# Side-chain replacements in a minibinder against a Desemzia acetyltransferase domain

The starting design was a helical minibinder of 73 residues that lay with its third and fourth helices against a GNAT acetyltransferase domain-containing protein from Desemzia. All structures and binding outcomes described here were computed rather than measured.

Target sequence: MTIIFKENQHLPEKAVHALYDSVGWSAYTKDMEKLLRGIRNSFTITAYKEQELIGLVRYITDKETILFVQDLLVKPDFQHQGIGGELLDRVLNKHPKVNQNLLLTDRTESTISFYKRQGFKMAEDLEAAAFVKDRRYDGM

Starting binder sequence: LAEILRKAKDELDEEDFVKFVLAVLGPEYLNGDDEYMKEALKDIVSLYADGEYEFAVAHAMSLVEEIEEEENR

The two are predicted to dock like this:
């Protein structure tokens, strides 16, 4: 199985829609214009199988001090094959002098285990606190 | 063509490099039949107009890589 990784590719709307829908992120695909503008104003590394977009890591960085991973997704049929780890490794290896690499994710055991295997620590383990103002849930 | 664009990347700052890429590729692709290249260049134009030169360079280099792959076929 040959997986091709590319950086900062133009991503057609249909390919993005299919990828984000495949992992159940339908809230993102309800406003494709906003999603595509967000992707355009980010850095990306994409994974392809036979020219099909099957994985994406999207991130923002000042290239000096901080990097934030916005999205990391792999189509269900391609999960658990190391593709997500490879995408994340490629981001971190591209920016090796950036010392503060951050993300926010769900608290499922498998997700936490995945990021710990990739070398991340939870903020509380670093004597740090994380604060979030998350407007996606306004009116809850 | 890829070689010329890569040399420009090495010699110009980000703003001038993006301007050069648009000048070289724009005439062929912005009104052409290659929808991928056309839409990719439109994104670069938007980023350049907004002063987002780092993202514009990243997108431009993706196109340079596509051109290089085609030239090496």
């Amino acid at each position: 199985m040959t997986i091709i990784f590319k950086e900062n590719q133009h991503l057609p709307e249909k390919a993005v829609h299919a990828l984000y829908d495949s992992v159940g992120w339908s809230a993102y695909t309800k406003d494709m214009e906003k999603l595509l503008r967000g992707i355009r104003n980010s850095f990306t590394i994409t994974a392809y199988k036979e020219q099909e977009l099957i994985g994406l890591v999207r991130y923002i960085t000042d290239k000096e001090t901080i990097l934030f991973v916005q999205d990391l997704l792999v189509k269900p049929d391609f999960q658990h094959q190391g593709i997500g780890g490879e995408l994340l490794d490629r981001v971190l290896n591209k920016h090796p002098k950036v010392n503060q690499n951050l993300l926010l994710t769900d608290r499922t055991e498998s997700t936490i285990s995945f990021y710990k295997r990739q070398g991340f620590k939870m903020a509380e383990d670093l004597e740090a606190a994380a604060f979030v103002k998350d407007r996606r849930y306004d009116g809850m | 063509l890829a070689e010329i664009l890569r040399k420009a990347k090495d010699e110009l700052d980000e703003e001038d490099f993006v301007k050069f890429v648009l000048a070289v590729l724009g005439p062929e692709y912005l009104n052409g039949d290659d929808e991928y290249m056309k839409e990719a260049l439109k994104d670069i134009v938007s980023l350049y107009a907004d002063g987002e030169y780092e993202f514009a360079v990243a997108h431009a280099m993706s196109l340079v890589e596509e051109i290089e792959e085609e030239e090496n076929r």

On binder helix 3, Tyr36, Glu39, Ala40 and Asp43 surrounded the target's loop residue His10, while Asp43 and Leu47 met target Arg40. On helix 4, Phe55 and Ala58 covered target Phe43, and His59 hydrogen-bonded to the backbone of target Arg40. Farther along, binder Ser62, Glu66 and Glu69 made polar contacts with target Asn8, Gln9 and Lys6.

Each trial placed replacements in the parent sequence, meaning the best binder up to that point, and was judged against it.

## Trial 1: p.Tyr36Glu, p.Asp43Met, p.Leu47Val and p.Phe55His

The predicted effect of p.Tyr36Glu, p.Asp43Met, p.Leu47Val and p.Phe55His on binding was a reduction. Glu36 lost the tyrosine's hold on target His10, and uncharged Met43 touched target Arg40 without the former salt bridge. Val47 still met that arginine, and His55 added a hydrogen bond to the backbone of target Asn41, apparently too little compensation.

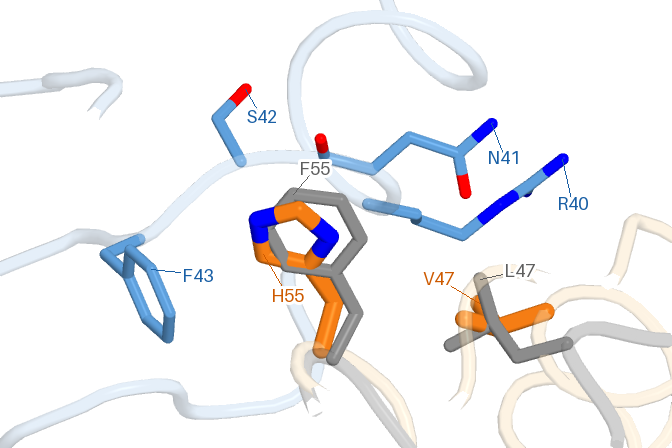
p.Phe55His and p.Leu47Val beside target Arg40 to Phe43, with old side chains gray, new ones orange and target residues blue. The close-ups each come from a single predicted structure, whose polar contacts are dashed; the text goes by what most predictions agree on, which may be fewer bonds.

## Trial 2: p.Tyr36Glu, p.Glu39Thr, p.Asp43Ala and p.Glu66Ser

In the model, p.Tyr36Glu, p.Glu39Thr, p.Asp43Ala and p.Glu66Ser left the binder far worse at binding. No reliable arrangement of the complex emerged. Much of the cradle around target His10 had been altered, along with partners of target Arg40 and Gln9, so the loss may have been cumulative.

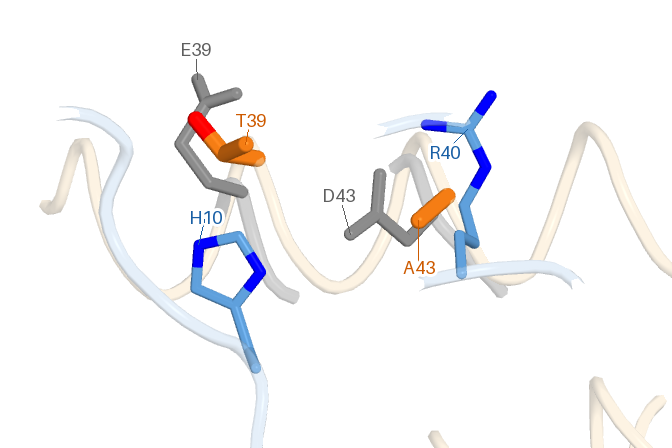
p.Asp43Ala and p.Glu39Thr with target His10 and Arg40.

## Trial 3: p.Asp43Ser, p.Leu47Thr, p.Ala58Gln and p.His59Arg

For predicted binding, p.Asp43Ser, p.Leu47Thr, p.Ala58Gln and p.His59Arg were strongly detrimental. The binder could not be placed with confidence. The old residues at 43, 47 and 59 had all engaged target Arg40, and removing a negative charge while adding a positive one plausibly disfavored that neighborhood.

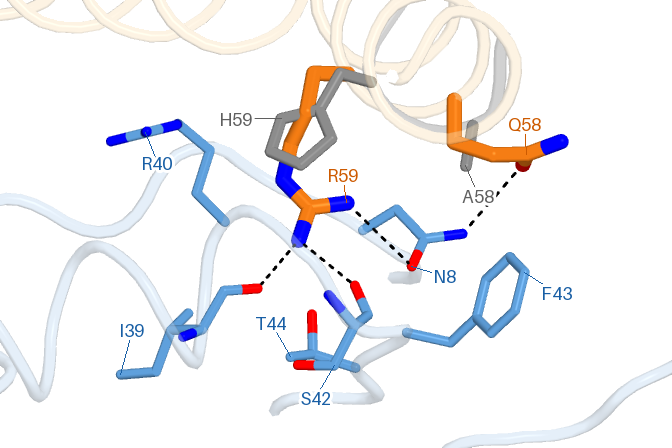
p.His59Arg and p.Ala58Gln near target Asn8, Arg40 and Phe43.

## Trial 4: p.Tyr36His, p.Glu39Asp, p.Asp43Ala and p.Glu54Gln

The p.Tyr36His, p.Glu39Asp, p.Asp43Ala and p.Glu54Gln mutant looked like a step backward in modelled binding. Asp39 kept contact with target His10 and Gln54 settled against target Phe43. However, His36 only grazed His10, and Ala43 could supply neither aspartate's hydrogen bond nor its salt bridge. Binder His59 and Ser62 also lost hydrogen bonds.

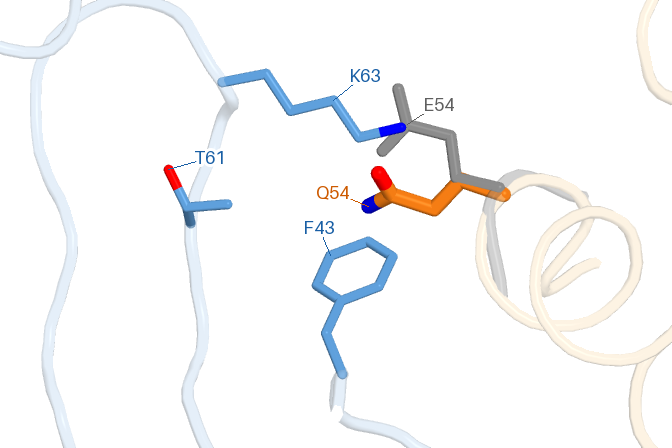
p.Glu54Gln with target Phe43, Thr61 and Lys63.

## Trial 5: p.Tyr36Glu and p.Glu69Gln

The computed effect of p.Tyr36Glu and p.Glu69Gln on binding was a large reduction. The binder's position became uncertain. Glu36 had been compatible with a defined complex in trial 1, so neutralizing Glu69, the salt-bridge partner of target Lys6, may have added to the damage.

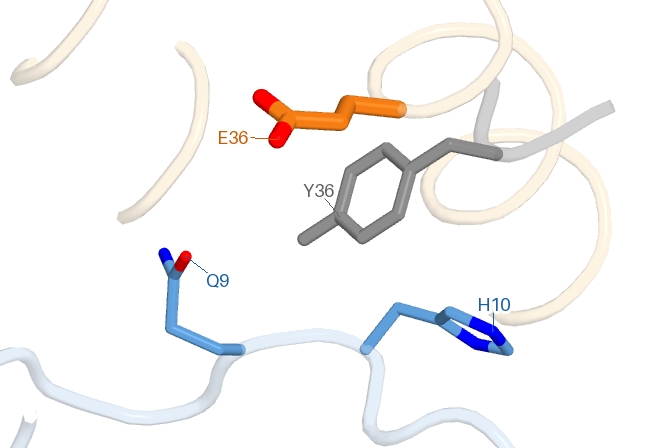
p.Tyr36Glu with target Gln9 and His10.

## Trial 6: p.Tyr36Ala, p.Ala40Tyr and p.Glu54Trp

With p.Tyr36Ala, p.Ala40Tyr and p.Glu54Trp, the modelled binder appeared much worse at binding. No dependable complex was obtained. A ring at binder position 40 evidently did not rescue the loss of the one that had rested on target His10, although bulky Trp54 could also have interfered.

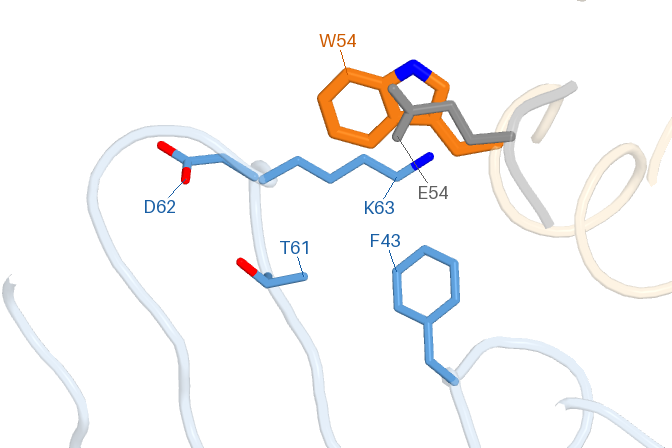
p.Glu54Trp near target Phe43 and Lys63.

## Trial 7: p.Tyr36Asn and p.Ala40Asn

As far as predicted binding went, p.Tyr36Asn and p.Ala40Asn were detrimental. Asn36 made no lasting target contact, while Asn40 took over the hydrogen bond to the backbone of target His10. Recovering the bond was not enough, which suggested that the tyrosine's broad ring surface also mattered.

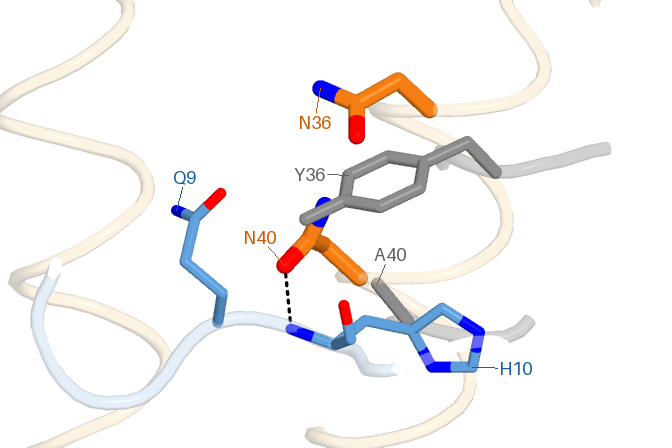
p.Ala40Asn and p.Tyr36Asn with target Gln9 and His10.

## Trial 8: p.Ala40Thr, p.Phe55Gln and p.Ala58Asn

The p.Ala40Thr, p.Phe55Gln and p.Ala58Asn mutant looked like a long step backward in predicted binding. It had no well-defined placement on the target. Both nonpolar residues covering target Phe43 had become amides, probably poorer companions for an aromatic ring.

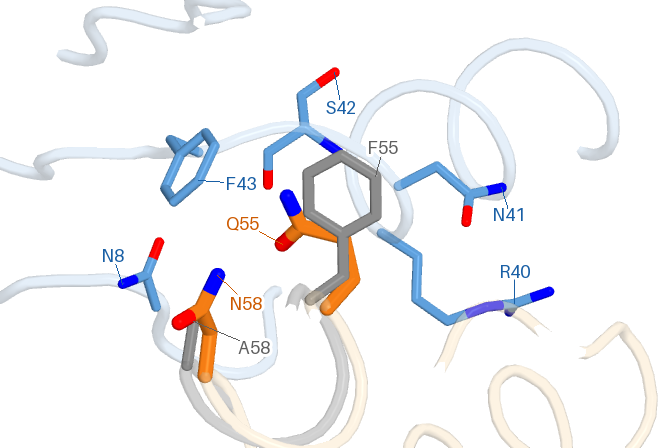
p.Phe55Gln and p.Ala58Asn near target Asn8, Asn41 and Phe43.

## Trial 9: p.Ser62Gly and p.Glu66Asn

The predicted effect of p.Ser62Gly and p.Glu66Asn on binding was a large improvement. Ser62 had hydrogen-bonded to target Asn8 and Gln9, whereas Gly62 bonded to Gln9 through its own backbone. Asn66 kept the glutamate's link to Gln9 and also reached target Lys6, and binder Tyr36 gained contact with target Pro12. The smaller residues may have let helix 4 sit closer, though their contributions were not separated. Both were carried forward.

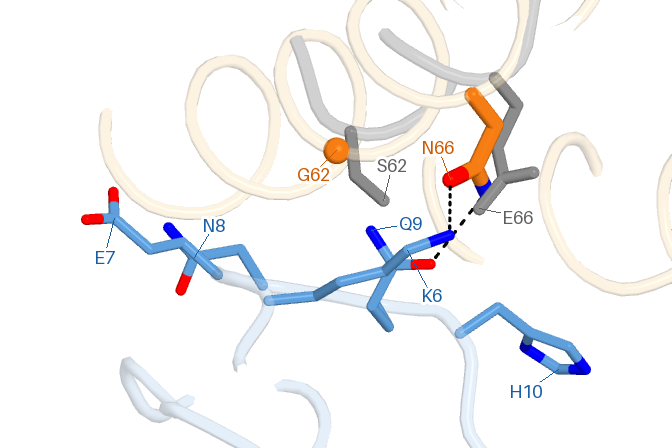
p.Ser62Gly and p.Glu66Asn along target Lys6 to His10.

## Trial 10: p.Tyr36His, p.Gly62Thr and p.Glu69Pro

In the model, p.Tyr36His, p.Gly62Thr and p.Glu69Pro left binding far weaker. The complex could not be modelled reliably. Branched Thr62 may have crowded target Gln9, while proline removed the charge facing target Lys6 and tends to disrupt helices. The tyrosine on target His10 and Pro12 was gone too.

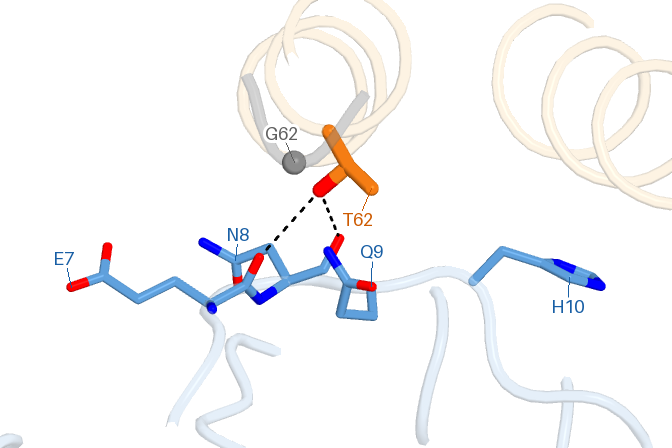
p.Gly62Thr beside target Glu7 to His10.

## Trial 11: p.Glu14Asp, p.Phe55Val, p.Val57Ala and p.His59Lys

For computed binding, p.Glu14Asp, p.Phe55Val, p.Val57Ala and p.His59Lys were beneficial. Where His59 had bonded to the backbone of target Arg40, Lys59 reached the backbones of target Ile39, Arg40 and Ser42 and lay against Asn8. A lysine ammonium group suits a cluster of carbonyl oxygens, making this a plausible source of the gain. Val55 still covered target Asn41 and Phe43, and positions 14 and 57 stayed outside the interface. All four replacements entered the parent sequence.

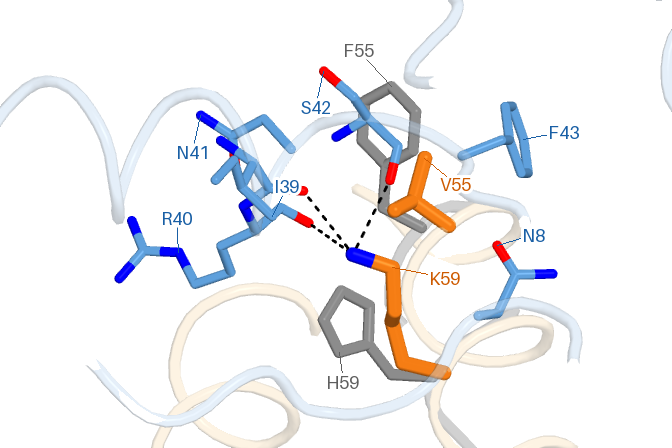
p.Phe55Val and p.His59Lys with target Asn8 and Ile39 to Phe43.

## Trial 12: p.Glu54Asp and p.Lys59Asn

The p.Glu54Asp and p.Lys59Asn mutant looked like a setback for predicted binding. Asp54 made firmer contact with target Phe43, but Asn59 only brushed target Asn8 and Arg40. The short amide seemed unable to reach the backbone groups that lysine had engaged.

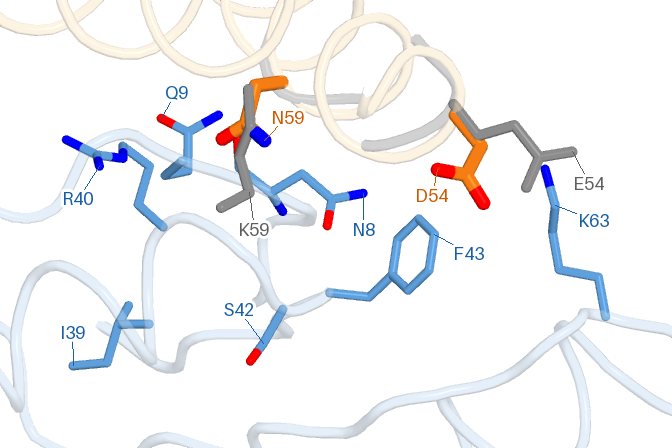
p.Lys59Asn and p.Glu54Asp near target Asn8, Arg40 and Phe43.

## Trial 13: p.Ser46Ile, p.Glu52Asn and p.Glu54Asp

The modelled effect of p.Ser46Ile, p.Glu52Asn and p.Glu54Asp on binding was an improvement. Ile46, like the serine before it, lay against target Arg40, but offered more nonpolar surface. Binder Asp43 regained its salt bridge to that arginine, which had lapsed in the parent sequence. Loop residue Asn52 and Asp54 made only glancing contacts. All three replacements were retained, and Asp54's presence here pointed to Asn59 as the liability in trial 12.

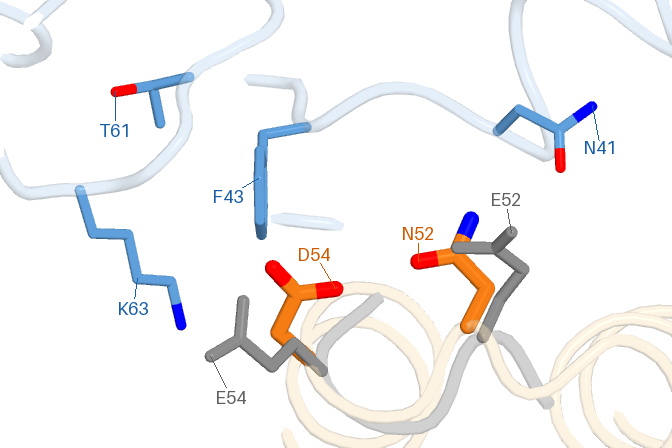
p.Glu54Asp and p.Glu52Asn near target Asn41, Phe43 and Lys63.

## Trial 14: p.Asn52Val and p.Lys59Met

With p.Asn52Val and p.Lys59Met, the modelled binder appeared worse at binding. Val52 remained marginal beside target Asn41, and Met59 lost the lysine's bonds to the target backbone. Methionine approaches lysine in length but lacks its ammonium group, so reach alone seemed insufficient.

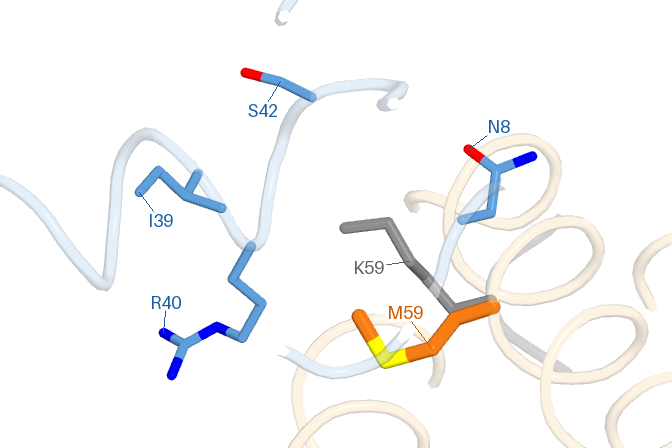
p.Lys59Met with target Asn8, Ile39, Arg40 and Ser42.

## Trial 15: p.Ala40Thr, p.Leu47Tyr, p.Val55Gln and p.Gly62Ser

As far as predicted binding went, p.Ala40Thr, p.Leu47Tyr, p.Val55Gln and p.Gly62Ser were highly detrimental. No trustworthy binding mode remained. Every replacement added bulk and a polar group at a contact position, and Thr40 and Gln55 recalled trial 8, but none could be singled out.

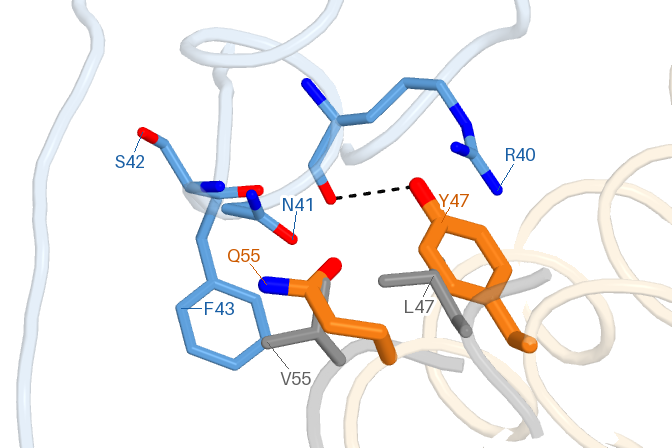
p.Val55Gln and p.Leu47Tyr beside target Arg40 to Phe43.

## Trial 16: p.Ile46Phe and p.Gly62Tyr

The p.Ile46Phe and p.Gly62Tyr mutant looked like a major step backward in computed binding. Phe46 still met target Arg40. Tyr62 spread over target Lys6, Asn8 and Gln9 and hydrogen-bonded to Gln9, while binder Asn66 lost its own bond to that residue. The contacts did not fully explain so large a decline, though the ring may have hindered the helix's close approach.

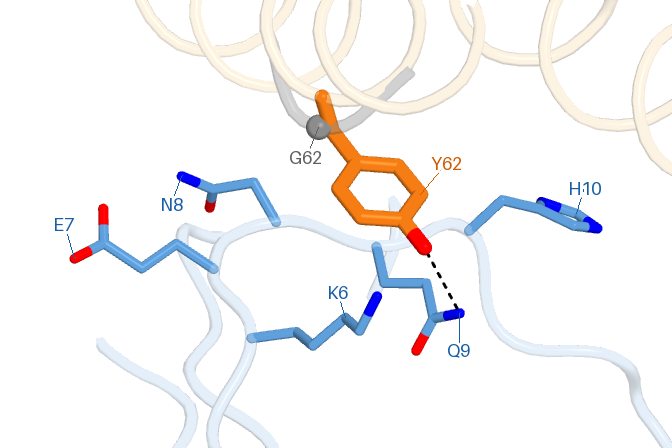
p.Gly62Tyr along target Lys6 to His10.

## Trial 17: p.Ala40Val, p.Leu47Glu, p.Ala58Met and p.Gly62Ala

The predicted effect of p.Ala40Val, p.Leu47Glu, p.Ala58Met and p.Gly62Ala on binding was a steep reduction. The binder's placement was unresolved. Small residues facing target His10, Phe43 and Gln9 had all grown, suggesting crowding, and leucine's nonpolar contact with target Arg40 and Asn41 had been traded for a charge.

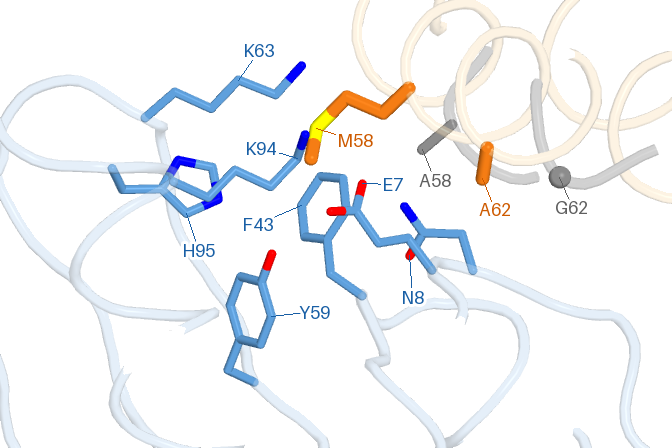
p.Ala58Met and p.Gly62Ala near target Glu7, Asn8 and Phe43.

## Trial 18: p.Glu39Thr, p.Ala40His, p.Asp54Lys and p.Lys59Arg

In the model, p.Glu39Thr, p.Ala40His, p.Asp54Lys and p.Lys59Arg left the binder far poorer at binding. Thr39 and His40 still touched target His10. Arg59 bonded to target Asn8 and the backbones of Ile39 and Ser42, but no longer to that of Arg40. Lys54 lay against target Lys63, bringing like charges together. Repulsion and a poorer fit were plausible causes, though plenty of contact remained.

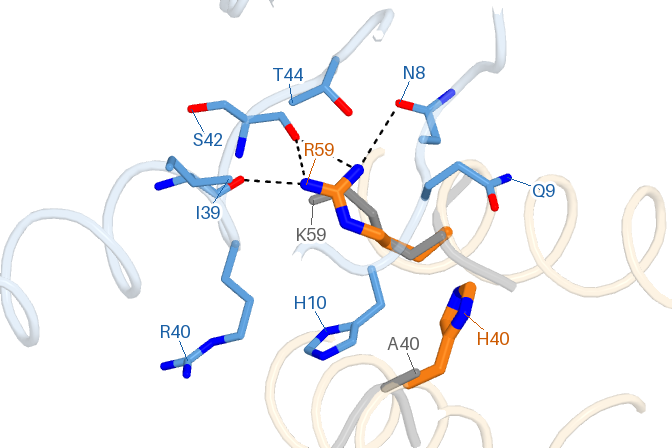
p.Lys59Arg and p.Ala40His near target Asn8, His10 and Ile39.

## The resulting design

The best design was that of trial 13, which also carried the replacements of trials 9 and 11. It had a confidently modelled interface and was predicted to bind far better than the start.

Final binder sequence: LAEILRKAKDELDDEDFVKFVLAVLGPEYLNGDDEYMKEALKDIVILYADGNYDVAAAKAMGLVENIEEEENR

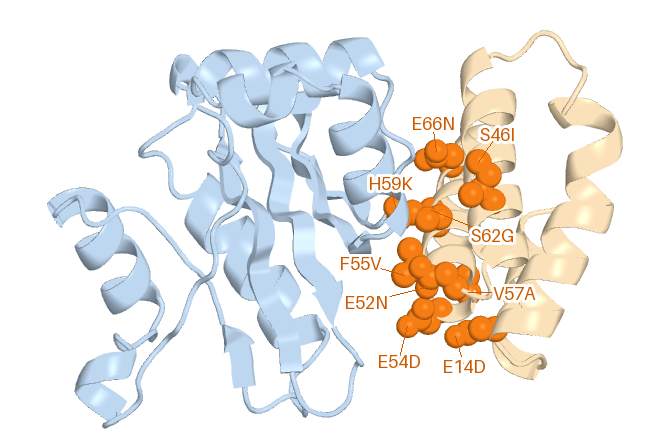
The final complex, with the target pale blue, the binder pale orange and side chains differing from the start as orange spheres.

## What the predictions favored

Because replacements always came in groups, these preferences were inferences. On binder helix 3, the predictions favored Tyr36 against target His10 and Pro12, supported by Glu39 and a small Ala40. Target Arg40 was best served by acidic Asp43 beside aliphatic Ile46 and Leu47.

On helix 4, they favored compact nonpolar residues, Val55 and Ala58, over target Phe43, and Lys59 to bond with the backbone of target Ile39, Arg40 and Ser42. Gly62 and Asn66 suited target Gln9, and acidic Glu69 complemented target Lys6.

The changes to avoid were those that accompanied weaker predicted binding: replacing Tyr36, removing the charge at 43 or 69, enlarging 40, 58 or 62, placing glutamine at 55, and exchanging Lys59 for asparagine, methionine or arginine.